Side-chain replacements in a minibinder against pyridoxal phosphate homeostasis protein

Target, from Elusimicrobiota: MKNIHRNIEFIKNTVNSAKNTSVVVELIAVTKTFPYQCILEALKCEIKHIGESKIKEALPKFEQLGSSLVGITKHFIGHLQSNKVKKAVENFDLIHSLDSVKLAGSISLYAANIDKLQNCLIEVKVSQEITKTGVNPNYVEDFYKQCLSIPNILIKGLMVIAPYSDNPEDSRPYFKQVYNLFENIRKSYGSSEFNILSMGMSDDYKIAVEEGATMIRIGSAIFGKRNYGNK

Starting binder, 76 residues: MEKDLEKAYKEFEKKAEEVYEKISKKNEKKAKKVENLMKRGAGMAEIFKESGAADEDAIEFYKLLAEFLKELLEEA

Predicted complex (target, then binder):
Amino acid sequence: MKNIHRNIEFIKNTVNSAKNTSVVVELIAVTKTFPYQCILEALKCEIKHIGESKIKEALPKFEQLGSSLVGITKHFIGHLQSNKVKKAVENFDLIHSLDSVKLAGSISLYAANIDKLQNCLIEVKVSQEITKTGVNPNYVEDFYKQCLSIPNILIKGLMVIAPYSDNPEDSRPYFKQVYNLFENIRKSYGSSEFNILSMGMSDDYKIAVEEGATMIRIGSAIFGKRNYGNK
Amino acid sequence: MEKDLEKAYKEFEKKAEEVYEKISKKNEKKAKKVENLMKRGAGMAEIFKESGAADEDAIEFYKLLAEFLKELLEEA
Repeated sequence: MKNIHRNIEFIKNTVNSAKNTSVVVELIAVTKTFPYQCILEALKCEIKHIGESKIKEALPKFEQLGSSLVGITKHFIGHLQSNKVKKAVENFDLIHSLDSVKLAGSISLYAANIDKLQNCLIEVKVSQEITKTGVNPNYVEDFYKQCLSIPNILIKGLMVIAPYSDNPEDSRPYFKQVYNLFENIRKSYGSSEFNILSMGMSDDYKIAVEEGATMIRIGSAIFGKRNYGNK
Repeated sequence: MEKDLEKAYKEFEKKAEEVYEKISKKNEKKAKKVENLMKRGAGMAEIFKESGAADEDAIEFYKLLAEFLKELLEEA
């Protein structure tokens, strides 16, 4: 056995010990770089959420998984390029990486074309070092308000990727910053539908849960490592 | 510049009106879709202006919107 079941149980136990509330924390199994067989193993362990970062990789795996994905929520968690928007809207339940009015407009058009309400999270940029993607925290509230007037999209909350550090506690200030922003929007403008805070990955999810994450995105802590060893 | 946004939007709206005139007597359902694209174009023009988005972003968006118009016309 690849210990996928044991790893998932360890993560669930860590989450339960770390959270300060009775809010359910959803576990997204990050499946990028892993073959569909690994995904099937995770699904047998009652995983209800999978996440992919690249359309070109994800779609063949979804086809191979077929009916095994019935009832499974599919998350797009990578940077969404303009030429991939159509396929993302057609194949994913939640897009975590919304970061511009142009992207929101493009998602809106493709969603409308198939009579869909596309769920999205706004990606918040907390460090210039990591990526050039995401919305500057100072503009997130204004961006949220702009998205309210764009049809066929529904902003369900926020997503953040904290800068990597050898010390996971270094992520805590970033998670606090985004939690405060999330709560301010939720209290001021949000409907009951604005309720997702996607933050925390294999190295820092315990801290993210302590700081109020409602979704965590876990790859290597579930599947082990080595996209290059498995090729 | 504001002028590039206004130009891109006005060019789209002119083409949308032409497509509407060609389709409206033949296919009411598709004419409604053209009306919806026109509303989306107007709404996004306001958002691009308010957000201070780059002219390139607006131009790219209206090119996409024009492709949707083209598909509606070709199906008529």

The site comprised a helical target surface from Val101 to Asn113 and a neighbouring stretch from Gln146 to Asn152. Binder helix 2 lay against Val101 and the loop around Ile150, while helix 3 ran past Lys102, Leu109 and Tyr110. Residues numbered above 76 belong to the target, and all others named here to the binder. All structures and binding changes were computed, and none was measured experimentally. Each round modified the parent sequence, meaning the best design so far.

Round 1. E50Y+L64R replaced Glu50 in helix 2, which grazed target Gln146, and Leu64 in helix 3, which rested on Ser106, Leu109 and Tyr110. When the pair was introduced, predicted binding weakened greatly, and it was discarded. No reliable pose emerged, possibly because arginine brought charge into a largely nonpolar patch.

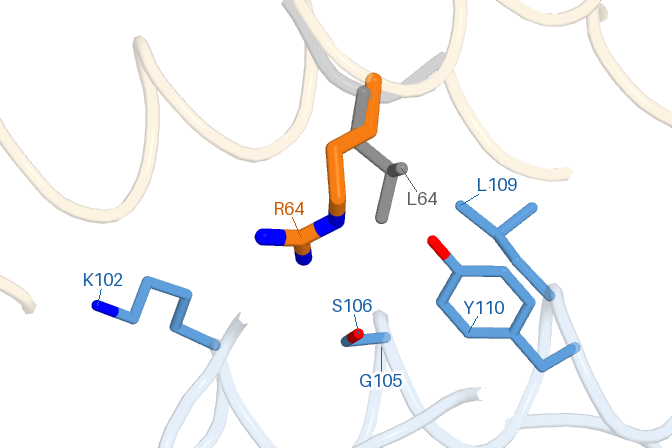
L64R is overlaid on the parent pose near target Ser106, Leu109 and Tyr110, with the old side chain gray, the new one orange and target residues blue. Dashes in these pictures mark polar contacts in a single prediction; the text counts only contacts that most of the models share.

Round 2. I47P+E50Q altered helix 2, where Ile47 contacted target Val101 and Ile150 and Glu50 brushed Gln146. Once altered, the binder was predicted to bind far more loosely. Gln50 settled against Gln146, but Pro47 only skimmed the target. Proline probably both removed hydrophobic contact and disturbed the helix.

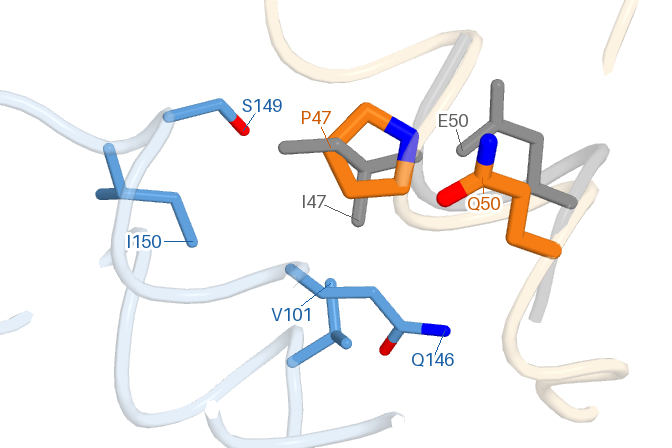
I47P+E50Q is shown with target Val101, Gln146, Ser149 and Ile150.

Round 3. R40W+I47N changed Ile47 together with Arg40 of helix 2, which hydrogen-bonded to target Ser108 and Asn152 and leaned on Pro151. As a result, computed affinity fell steeply. The binder could not be placed with confidence. Polar asparagine may have suited Val101 and Ile150 poorly, or tryptophan may have been too bulky.

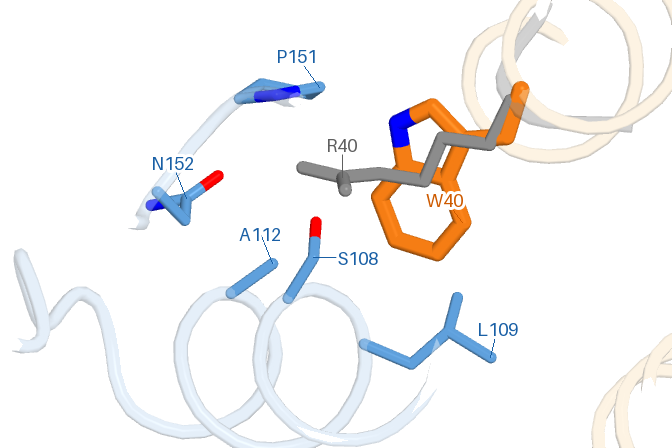
R40W is overlaid on the parent pose near target Ser108, Pro151 and Asn152.

Round 4. E60K+L64M replaced Glu60 of helix 3, salt-bridged to target Lys102, and Leu64, seated on Ser106, Leu109 and Tyr110. Engineered into the parent sequence, it loosened modelled binding severely. The pose was uncertain, but repulsion between Lys60 and Lys102 was a plausible contributor.

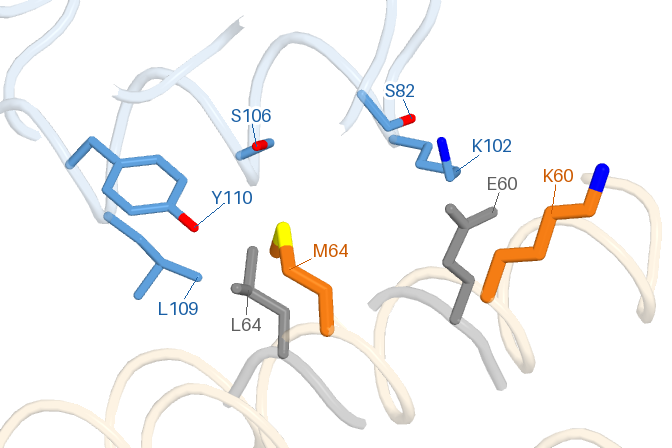
E60K+L64M is shown with target Lys102, Ser106, Leu109 and Tyr110.

Round 5. M44F+F68A exchanged Met44 of helix 2, lying over target Gly105 and Ile150, and Phe68 of helix 3, touching Leu109, Tyr110 and Asn113. With both introduced, predicted binding was much weaker, and no dependable complex was obtained. Alanine presumably gave up the ring's broad contact, while rigid phenylalanine may have fitted poorly where methionine could flex.

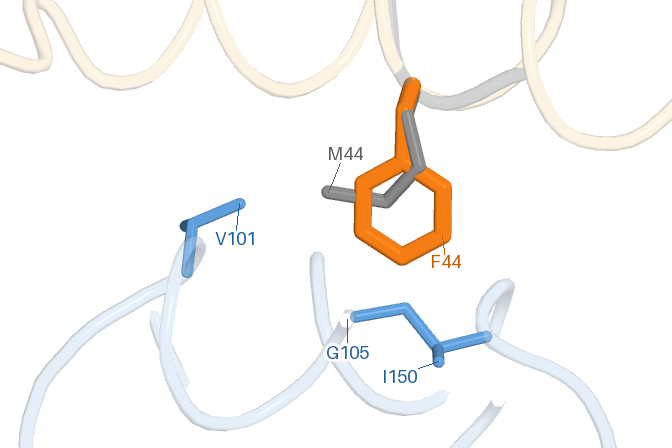
M44F is shown with target Val101, Gly105 and Ile150.

Round 6. D57I+E60F replaced both helix 3 carboxylates that paired with target Lys102. Once these were exchanged, the binder was expected to hold the target far less tightly. Its position was unresolved, although nonpolar side chains would have left the lysine without either charged partner.

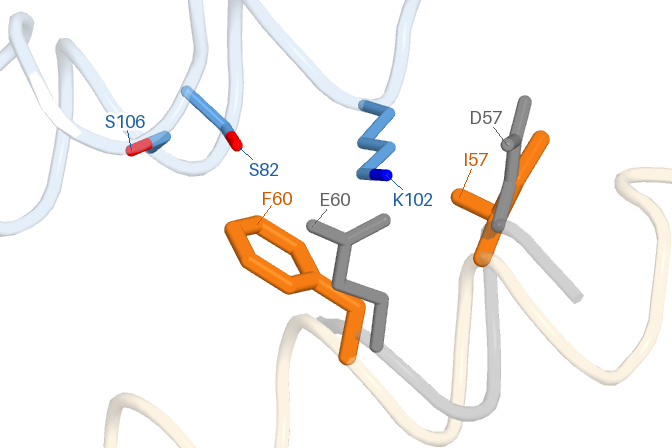
D57I+E60F is shown with target Ser82, Lys102 and Ser106.

Round 7. E60N+F68Y neutralised a partner of target Lys102 and added a hydroxyl to the ring beside Leu109, Tyr110 and Asn113. Predicted affinity consequently dropped sharply. Without a trustworthy pose, the likely cost of the missing salt bridge could not be separated from any effect of the hydroxyl.

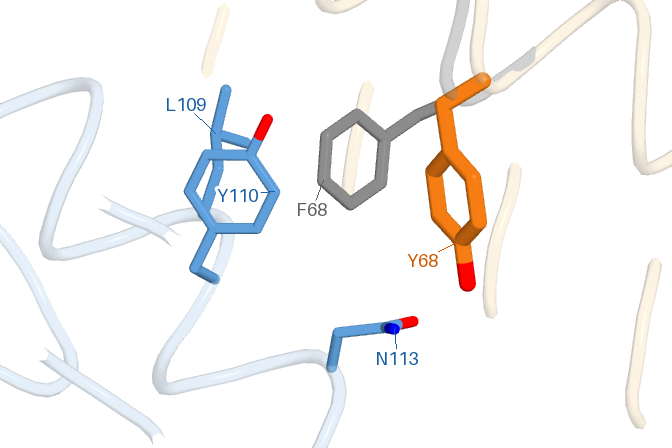
F68Y is overlaid on the parent pose near target Leu109, Tyr110 and Asn113.

Round 8. A53L+L64Q changed loop residue Ala53, which scarcely reached target Val101, and Leu64, which adjoined Ser106, Leu109 and Tyr110. Built into the parent sequence, it greatly loosened computed binding and gave no reliable pose. Glutamine may have been too polar for the patch that leucine covered.

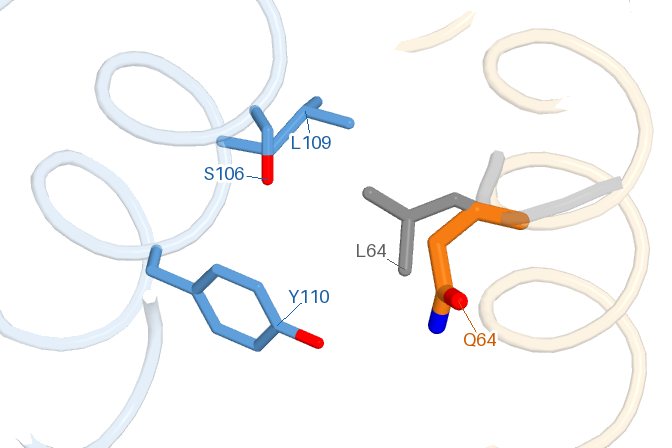
L64Q is overlaid on the parent pose near target Ser106, Leu109 and Tyr110.

Round 9. D57E+F61M lengthened Asp57, paired with target Lys102, and replaced Phe61 of helix 3, which covered Gly105 and Leu109. On their introduction, predicted binding weakened drastically, and contacts could not be assigned. Charge was conserved, suggesting that carboxylate reach, aromatic shape or both mattered.

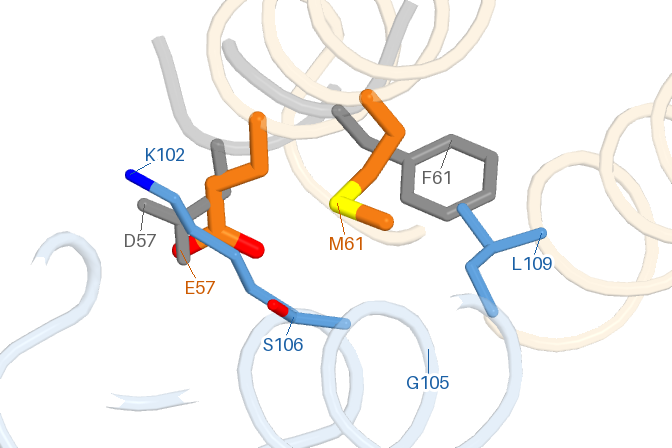
D57E+F61M is shown with target Lys102, Gly105 and Leu109.

Round 10. D57E+L64M combined conservative replacements opposite target Lys102 and the Ser106, Leu109 and Tyr110 patch. Once they were made, the modelled binder bound far more loosely. Glu57 touched Lys102 without a salt bridge, and Met64 missed Tyr110. Elsewhere, Met44 gained Val101, while Ser51 lost it and Phe68 lost Asn113. Side-chain geometry therefore appeared to matter beyond charge and hydrophobicity.

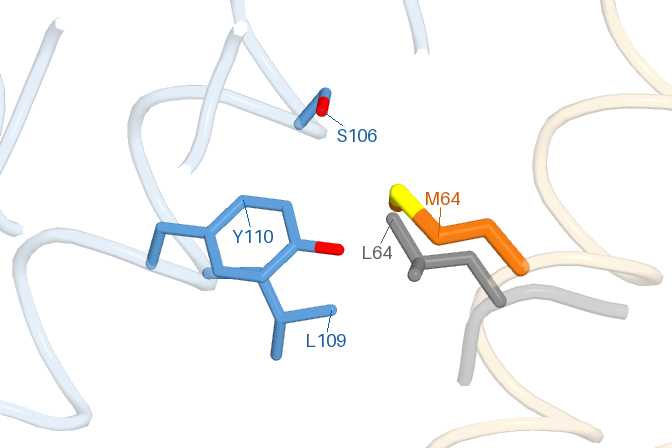
L64M is shown with target Ser106, Leu109 and Tyr110.

Round 11. I47L+F68H replaced Ile47, on target Val101 and Ile150, and Phe68, on Leu109, Tyr110 and Asn113. As a result, predicted affinity decreased. Leu47 met Gln146 and Ile150, and His68 retained Leu109 and Tyr110 while hydrogen-bonding to Asn113. Among other shifts, Arg40 left Pro151 and Met44 left Ile150. The new bond may not have compensated for a smaller, more polar ring.

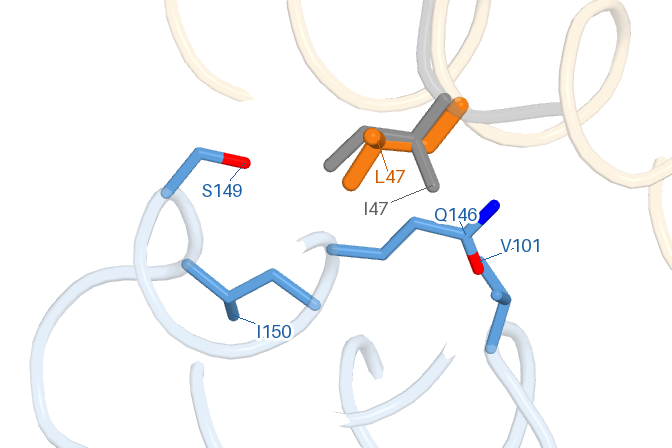
I47L is shown with target Val101, Gln146 and Ile150.

Round 12. D57Y+L65H changed Asp57, bridged to target Lys102, and Leu65 of helix 3, against Leu109. Engineered into the parent sequence, still the starting design, it loosened predicted binding greatly. No pose was convincing, but losing a salt bridge and placing a polar ring beside Leu109 could each have contributed.

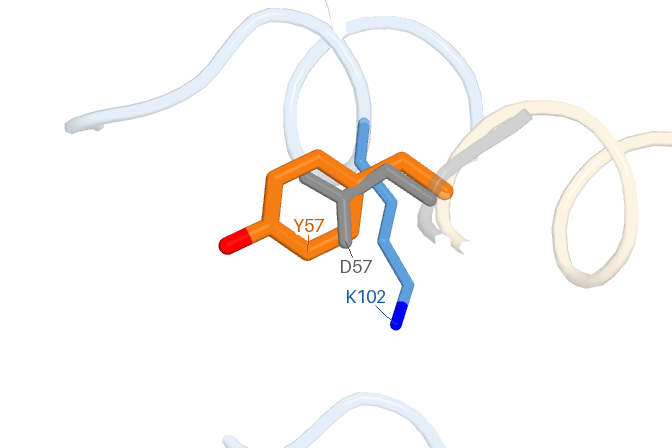
D57Y is shown with target Lys102.

Round 13. G43H+I47L replaced Gly43 of helix 2, which had no consistent target contact, and Ile47, on Val101 and Ile150. When the pair was introduced, predicted binding improved, and the variant became the parent sequence. His43 hydrogen-bonded to target Ser149, including its backbone, and Leu47 spanned Val101, Gln146 and Ile150. Glu50 gained a hydrogen bond to Gln146, Met44 traded Ile150 for Val101, and Ser51 lost Val101. The attachment to Ser149 plausibly helped, although neither replacement was tested alone.

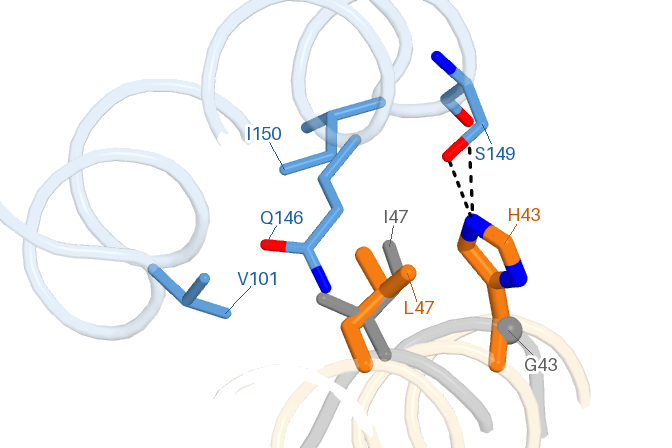
G43H+I47L is shown with target Val101, Gln146, Ser149 and Ile150.

Round 14. R40A+L47V shortened Arg40, which bonded to target Ser108 and Asn152 and now touched Leu109, and Leu47, on Val101, Gln146 and Ile150. Once trimmed, the binder was predicted to bind much more loosely, so the parent sequence was retained. Ala40 hardly reached Leu109 and Pro151, Val47 missed Gln146, His43 lost a hydrogen bond to Ser149, and Phe48 left Lys102. The smaller side chains probably left this edge underfilled.

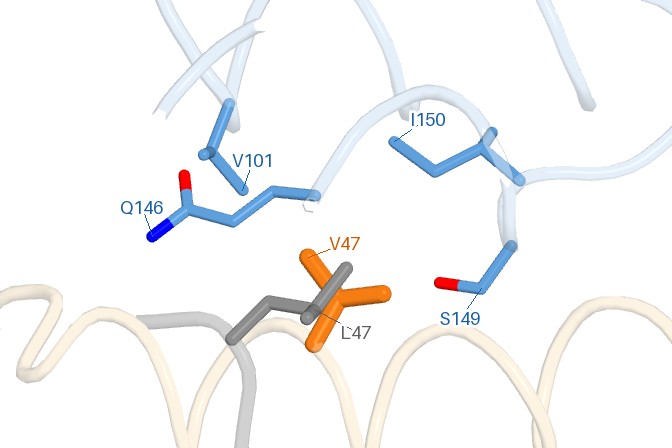
L47V is shown with target Val101, Gln146 and Ile150.

Round 15. R40F+A54P replaced Arg40, with its bonds to target Ser108 and Asn152, and loop residue Ala54, which lacked stable target contact. As a result, computed affinity increased, and both were kept. Phe40 lay against Gly105, Ser108, Leu109 and Pro151, while Met44 regained Ile150 and Leu47 lost Val101. Aromatic packing may have outweighed the lost hydrogen bonds, though Pro54, still without steady contact, could have helped by stiffening its loop.

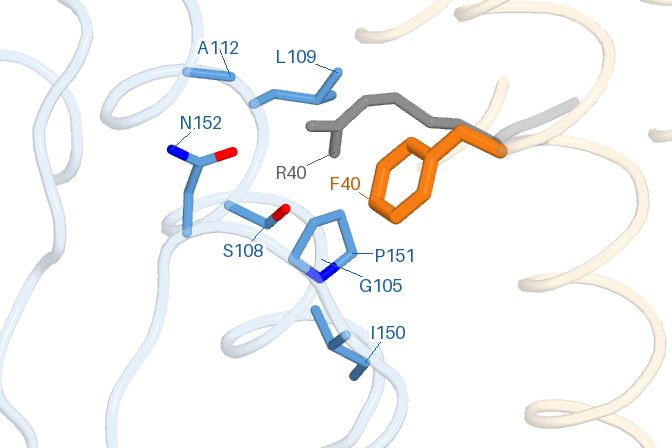
R40F is shown with target Gly105, Ser108, Leu109, Pro151 and Asn152.

The best design overall carried R40F+G43H+I47L+A54P and had a confidently predicted interface: MEKDLEKAYKEFEKKAEEVYEKISKKNEKKAKKVENLMKFGAHMAELFKESGAPDEDAIEFYKLLAEFLKELLEEA

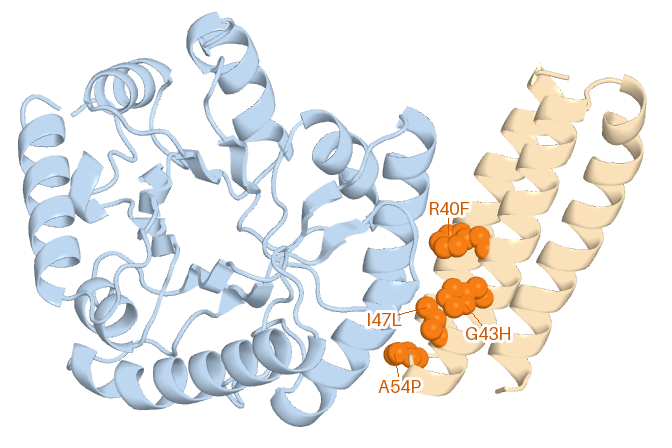
The final complex is shown with the target pale blue, the binder pale orange and side chains differing from the start as orange spheres.

The predictions favored a hydrophobic binder face with polar contacts at its edges. On helix 2, this meant aromatic Phe40 between target Leu109 and Pro151, His43 hydrogen-bonding to Ser149, and nonpolar Met44, Leu47 and Phe48 across the Val101 and Ile150 patch. On helix 3, it meant acidic Asp57 and Glu60 paired with target Lys102, and Phe61, Leu64, Leu65 and Phe68 surrounding Leu109. Because replacements came in pairs, these individual preferences remained inferences. The predictions disfavored variants that altered either acid, put proline or asparagine at position 47, shortened positions 40 and 47 together, or changed the helix 3 hydrophobic residues, even conservatively.